# Tuning a minibinder against a bacterial sulfurtransferase

The target is a bacterial sulfurtransferase: MTNSLDFMALVEQARELVRELSIEEYQHDDSWQLIDVREDHEWLKDRLPLAKHLSRGILERDIGKRFPDKSAALLLYSAGGQRAILAALSLQRLGYRNVASLDGGYRAWCAHELPLVQD

The starting minibinder is: FEGVKIEYRKTPHGEVIAKMKFKGRRGREYEIPAMLAYDGELVMSVYYRDDEGRLRSRSAVVNVPPNFSEEEAREILAEFMRERAREVVRAE

Folding the sequences together gives this model.
């Protein structure tokens, strides 16, 4: 998917307000609940271990049911990390106080040849 | 960085992964793992140890036109990874 200049600018603005975690930081902190915000077809192919799926399109509507505790440590990932930054900002605006995005997302995870889960 | 070896692998879905290791001007060791996805999204992560010995990383995203061959994917990855390495060394 080719990102537009407007989309990239939106992500850069959101990045100033969103905590980003590296893969290394995530691997050394087991407190994070990992949320895959990718679309269904991406999730169905494979996913990071221990991830729960809540696609970006339904995230704001459904997060309160899935994670009613707004102090929960939520780590969001997308394919390359950009959608997850926007999703994390949306959750902060809904009152979630401990939200981060995974730097580089699924594709950085794959580039590190880390394990994936599939059916 | 033309002399620096890049190692290539593929995901189970056939998308190309690359890794490059290099040293900066002060001898600091860097590694750049990268992946070019079929949709043209290229993700690179730069890894190094800081002055306190802590492992640090930062990812960058580049978008290229899709519909490239595997050989073209390798060339695209090499081009962007080497440019990223030059930027990293310049910033030292």
């Amino acid at each position: 998917m080719t990102n537009s200049l407007d989309f990239m600018a939106l992500v850069e603005q959101a990045r100033e307000l969103v905590r980003e975690l590296s893969i290394e930081e995530y691997q050394h902190d087991d407190s994070w609940q990992l949320i895959d915000v990718r679309e269904d077809h991406e999730w169905l192919k494979d996913r990071l271990p221990l991830a729960k799926h809540l696609s970006r399109g339904i995230l704001e509507r459904d997060i309160g049911k899935r994670f009613p505790d707004k102090s929960a440590a939520l780590l969001l990932y997308s394919a390359g990390g950009q959608r997850a930054i926007l999703a994390a900002l949306s959750l902060q605006r809904l009152g979630y106080r401990n939200v981060a995005s995974l730097d580089g997302g699924y594709r950085a995870w794959c580039a590190h040849e880390l394990p994936l889960v599939q059916d | 960085f033309e002399g620096v070896k890049i190692e290539y692998r593929k995901t189970p879905h056939g998308e190309v992964i690359a890794k490059m290791k290099f040293k900066g001007r002060r001898g600091r060791e860097y590694e750049i793992p990268a992946m070019l996805a079929y949709d043209g999204e290229l993700v690179m992560s730069v890894y190094y140890r800081d002055d306190e010995g802590r492992l640090r990383s930062r990812s960058a995203v580049v978008n290229v036109p899709p519909n490239f061959s595997e050989e073209e994917a390798r060339e695209i990855l090499a081009e962007f990874m080497r440019e990223r390495a030059r930027e990293v060394v310049r910033a030292e």

Every structure and outcome described here is a computational prediction about the binding interface, not a measurement.

## 1. Ala37Val

Ala37Val, in the binder's third strand, makes predicted binding much weaker. The alanine rests against the target's Arg107, and with valine the binder has no reliable placement. A branched side chain may be too bulky beside that arginine.

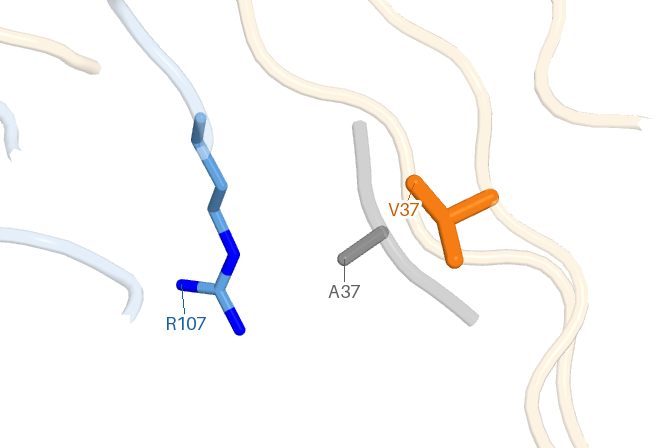
Ala37Val beside the target's Arg107, with the old side chain gray, the new one orange and the target blue. Each close-up shows one of several predicted models, with close polar atoms joined by dashes; the text counts only contacts that most of the models share.

## 2. Asp39Trp + Asn63His

Computed binding drops sharply with Asp39Trp + Asn63His. In the starting binder, loop residue Asp39 forms a salt bridge with target Arg107 and a backbone hydrogen bond with target Met1, while Asn63 meets the target's Thr2 and Asn3. Losing the charge pair is a plausible cause, but neither mutation is tested alone.

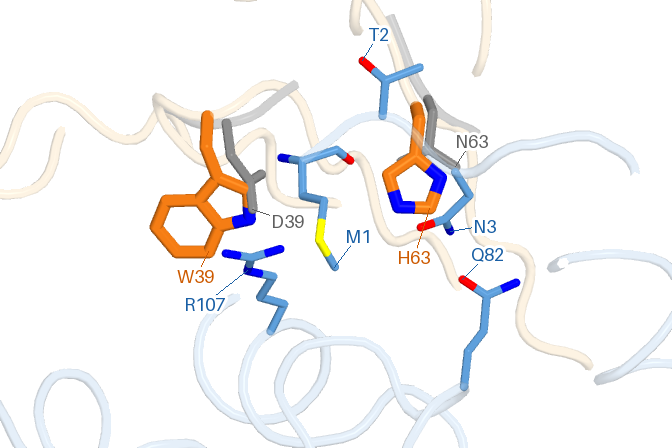
Asp39Trp + Asn63His laid onto the earlier pose, near target Met1, Thr2, Asn3 and Arg107.

## 3. Ile17Phe

With Ile17Phe, in the second strand, predicted binding is far weaker. Isoleucine lies against Ala111 on a target helix. The candidate yields no trustworthy complex, perhaps because a rigid aromatic ring cannot fit the same space.

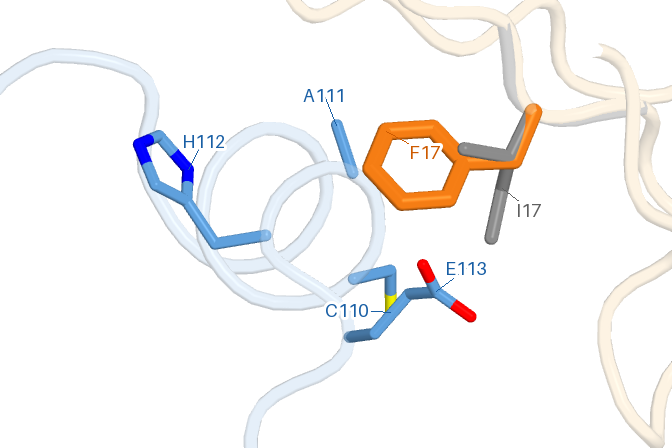
Ile17Phe overlaid on the earlier pose, with target residues Cys110 through Glu113.

## 4. Met35Asp + Ser59Leu

Met35Asp + Ser59Leu sends computed binding steeply down. The binder's Met35 covers target Arg107 and Cys110, and its Ser59 hydrogen-bonds to target Asp103. One mutation replaces a long nonpolar side chain with a short acid, the other replaces a hydroxyl with greasy bulk, and either could be responsible.

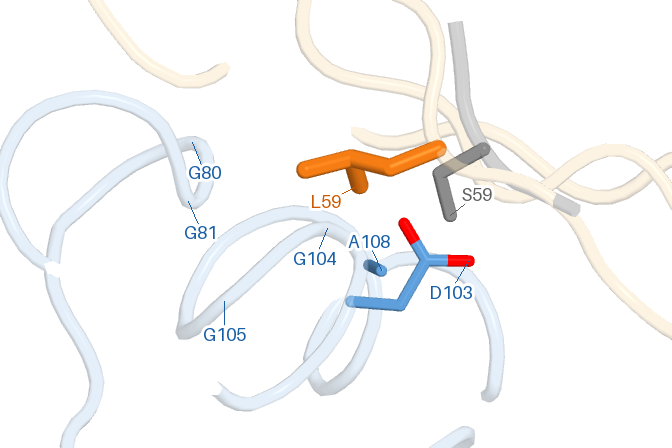
Ser59Leu laid onto the earlier pose, near target Gly80, Asp103 and Gly104.

## 5. Leu55Pro + Asn63Tyr

Predicted binding is much stronger with Leu55Pro + Asn63Tyr, both in the fifth strand. Proline keeps leucine's contact with target Glu24. Where asparagine met the target's Thr2 and Asn3, tyrosine reaches its Ser4, Phe7 and Met8.

An aromatic ring suits the nonpolar side chains of phenylalanine and methionine, which makes tyrosine an appealing explanation, though the proline may contribute too. Both mutations carry forward in the best design so far.

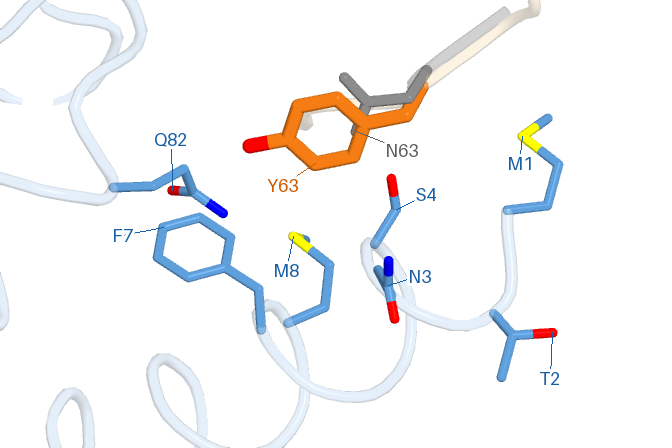
Asn63Tyr among target residues including Ser4, Phe7 and Met8.

## 6. Ser45Thr

Adding Ser45Thr lowers computed binding greatly. This fourth-strand serine only grazes the target's Ala108 and His112, so its contacts do little to explain the loss. There may be no room for threonine's extra methyl group.

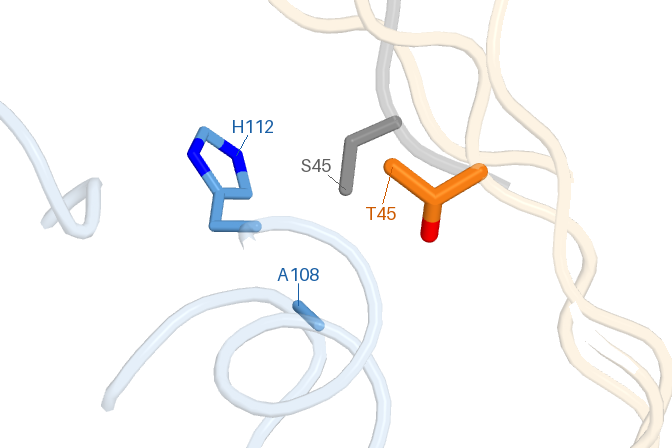
Ser45Thr next to target Ala108 and His112.

## 7. Ile17Lys + Lys19Tyr

The candidate with Ile17Lys + Lys19Tyr has far weaker predicted binding. It puts a charge where isoleucine meets the target's nonpolar Ala111, and removes a lysine lying at the edge of contact with the target's acidic Glu113. Both changes look unfavorable, but their effects cannot be separated.

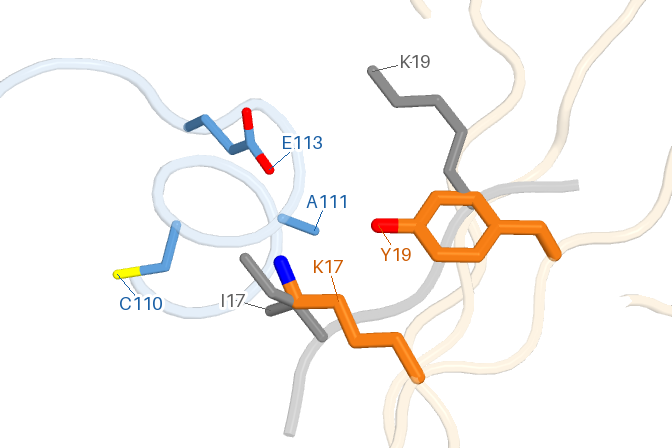
Ile17Lys + Lys19Tyr facing target Cys110, Ala111 and Glu113.

## 8. Tyr47Phe

Computed binding goes down with Tyr47Phe, in the fourth strand. Tyrosine leans on the target's His112 and hydrogen-bonds to it, whereas phenylalanine holds no lasting contact with the target. The two differ only by a hydroxyl, which suggests that a polar tip anchors this side chain. A salt bridge gained between binder Lys19 and target Glu113 does not make up the difference.

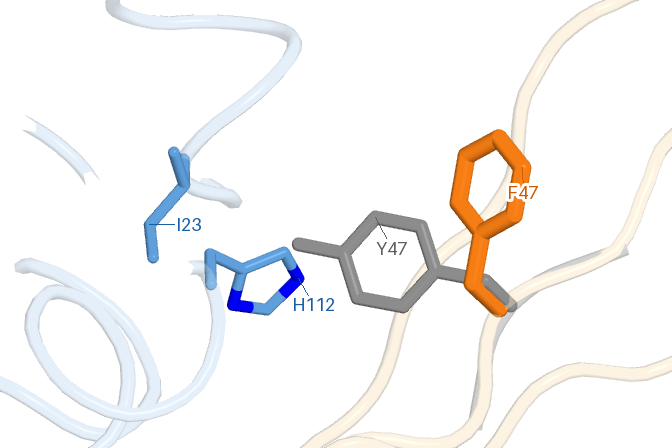
Tyr47Phe with target Ile23 and His112.

## 9. Val43Phe + Val61Met

Val43Phe + Val61Met weakens predicted binding severely. The binder's Val43 nestles against target Gly104, Arg107 and Ala108, and its Val61 touches target Gln82. Glycine and alanine let a partner come very close, so a large ring could push the proteins apart, although the longer methionine may also be at fault.

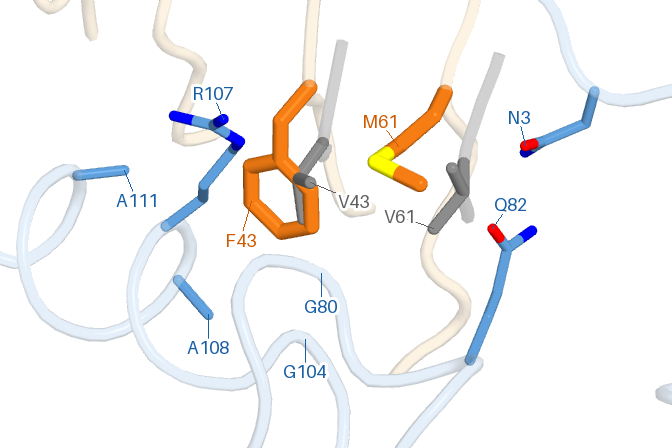
Val43Phe + Val61Met near target Gln82, Gly104, Arg107 and Ala108.

## 10. Ile17Val + Glu41Arg

A large fall in computed binding follows Ile17Val + Glu41Arg. Glu41, in the binder's fourth strand, makes a salt bridge with target Arg107 and a hydrogen bond to the backbone of target Gly80. Reversing its charge probably sets two arginines against each other. Shortening binder Ile17 could also loosen the contact with target Ala111.

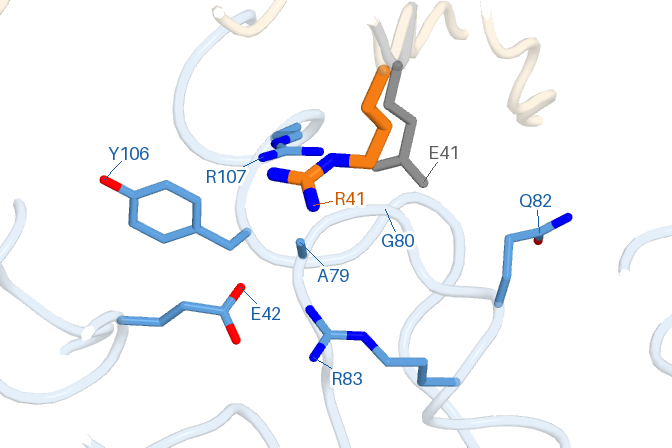
Glu41Arg overlaid on the earlier pose, near target Gly80, Arg83 and Arg107.

## 11. Ala60Asn

Ala60Asn, in the fifth strand, makes predicted binding stronger. Alanine has no consistent target contact and asparagine only brushes the target's Arg15, so the benefit may be indirect. Elsewhere, the binder's Arg9 and Ile17 gain contacts with target Glu113 and Cys110 respectively, and binder Ser57 gains a hydrogen bond to target Asp103. The mutation joins the best design so far.

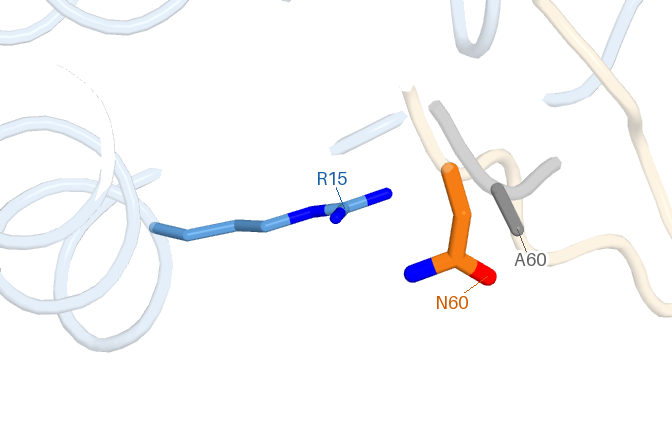
Ala60Asn beside target Arg15.

## 12. Glu41Val

With Glu41Val, computed binding drops a long way. Glutamate lies along the target's Arg107 and pairs with its charge, while a short, neutral valine cannot form that salt bridge. As a lone mutation, it gives more direct evidence that the acid matters here.

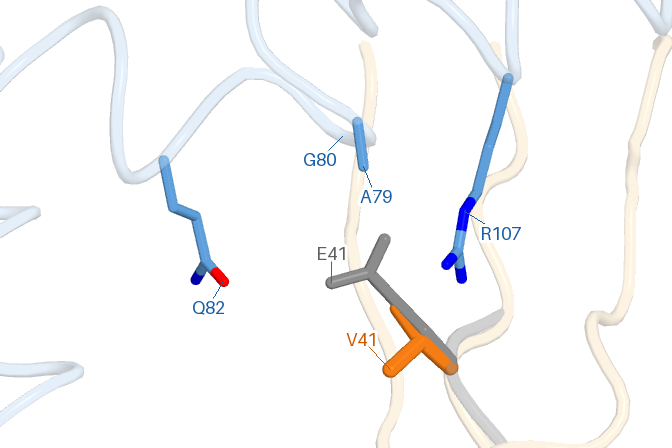
Glu41Val with target Ala79, Gly80, Gln82 and Arg107.

## 13. Ser59Gln

Predicted binding is much weaker for Ser59Gln. In the best design so far, this serine's backbone hydrogen-bonds to target Arg15 and Asp103, and its side chain bonds to target Asp103 and the backbone of target Gly104. Glutamine is polar too, so the likely problem is its length in such close quarters.

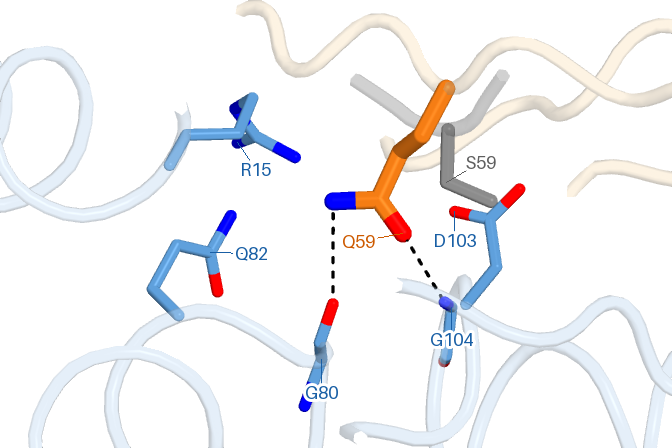
Ser59Gln near target Arg15, Asp103 and Gly104.

## 14. Ile17Leu + Glu41Ser

Ile17Leu + Glu41Ser cuts computed binding heavily. Isoleucine touches the target's Cys110, Ala111 and Glu113, of which leucine keeps only Ala111. Serine offers target Arg107 a hydrogen bond in place of the salt bridge.

The binder also shifts, and its Arg9, Arg49 and Ser57 lose their respective contacts with target Glu113, Glu24 and Asp103. The missing acid fits the Glu41Val result, but leucine may share the blame.

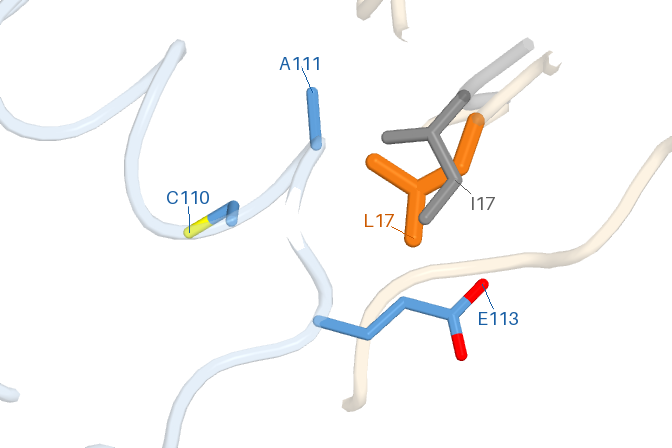
Ile17Leu facing target Cys110, Ala111 and Glu113.

## 15. Ile17Phe

Tried on the updated design, Ile17Phe again makes predicted binding far weaker. Isoleucine's fit against target Cys110, Ala111 and Glu113 gives way to an uncertain complex. The mutations kept since the third candidate apparently make no room for the ring.

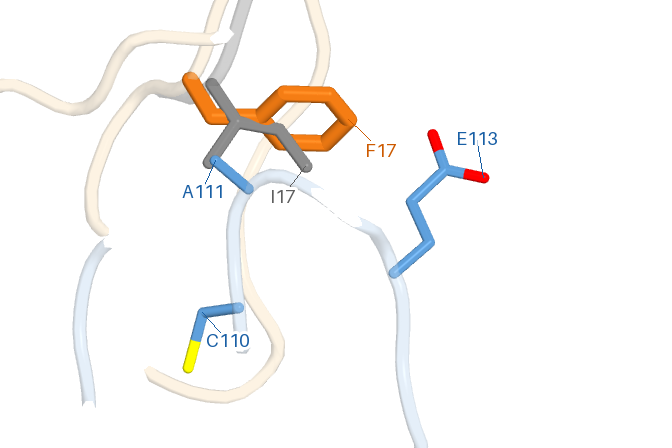
Ile17Phe beside target Cys110, Ala111 and Glu113.

## 16. Ser57Lys

Computed binding plunges with Ser57Lys. This fifth-strand serine hydrogen-bonds to the target's Asp103. Lysine might seem a natural partner for an aspartate, but the binder no longer settles convincingly on the target, possibly because the side chain is too long for the gap.

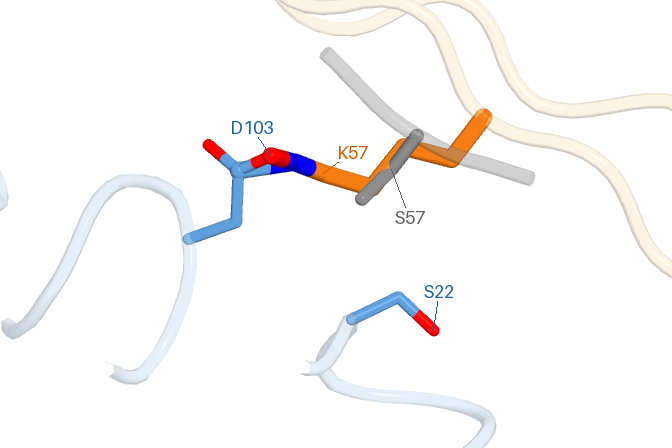
Ser57Lys with target Ser22 and Asp103.

## 17. Tyr47Arg

Tyr47Arg raises computed binding and is carried forward. By this stage tyrosine only rests against the target's His112. Arginine keeps that contact, hydrogen-bonds to the histidine and adds a salt bridge to target Glu24. Together with Tyr47Phe, this suggests that a long reach and a polar tip matter more than a ring.

Among other adjustments, binder Lys19 gains a salt bridge to target Glu113 and binder Ser57 a hydrogen bond to target Glu24, while binder Pro33 loses touch with target His112.

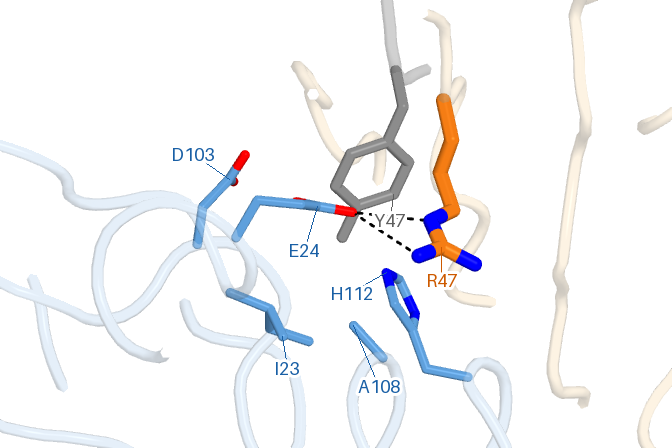
Tyr47Arg among target residues including Glu24 and His112.

## 18. Arg56Leu

Predicted binding is essentially unchanged by Arg56Leu. Both side chains only skim the target's Glu24 and Glu25, so this fifth-strand charge appears to add little despite the nearby acids. The mutation is not kept.

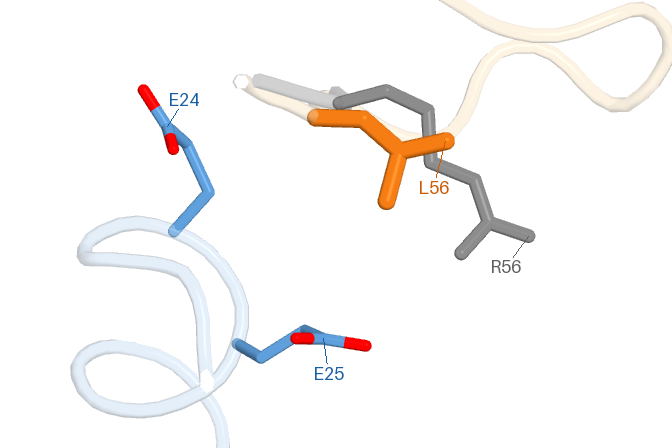
Arg56Leu near target Glu24 and Glu25.

## The final design and what the target wants

The best design overall is candidate 17, which carries Tyr47Arg + Leu55Pro + Ala60Asn + Asn63Tyr. Its interface is confidently modelled, and its predicted binding is much stronger than that of the starting design.

Its sequence is: FEGVKIEYRKTPHGEVIAKMKFKGRRGREYEIPAMLAYDGELVMSVRYRDDEGRPRSRSNVVYVPPNFSEEEAREILAEFMRERAREVVRAE

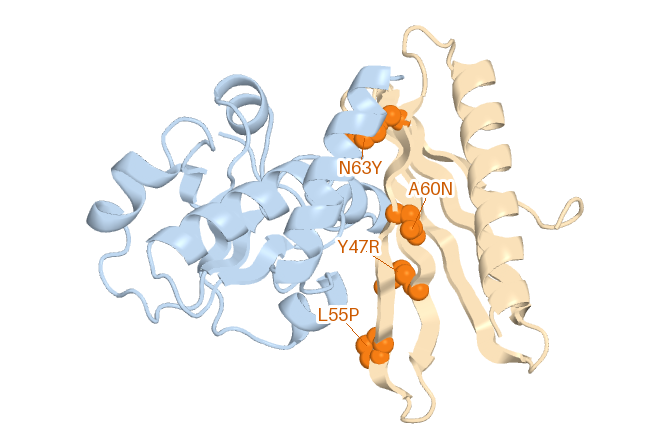
The final complex, with the target pale blue, the binder pale orange and the side chains that differ from the start as orange spheres.

The predictions favor a binder that surrounds the target's Arg107, with acids at binder positions 39 and 41 and nonpolar support from its Met35, Ala37 and Val43. The case for an acid is clearest at 41, where every candidate without one loses much of its computed binding.

Where the binder's strands run close to the target, the predictions favor small side chains: alanine at 37 and serine at 45, 57 and 59, the last two near the target's Glu24 and Asp103. Isoleucine remains the best tested residue at binder position 17, opposite target Ala111.

Longer side chains are favored where they can reach a partner. Binder Arg47 links target Glu24 and His112, and binder Tyr63, introduced together with Pro55, lies against target Phe7 and Met8. Asparagine at binder position 60 also helps predicted binding, for reasons its own contacts leave unclear.

The changes to avoid, on these predictions, are removing the acids around target Arg107, taking the polar tip from binder position 47, and adding bulk at the close-fitting positions, even when the new charge looks complementary.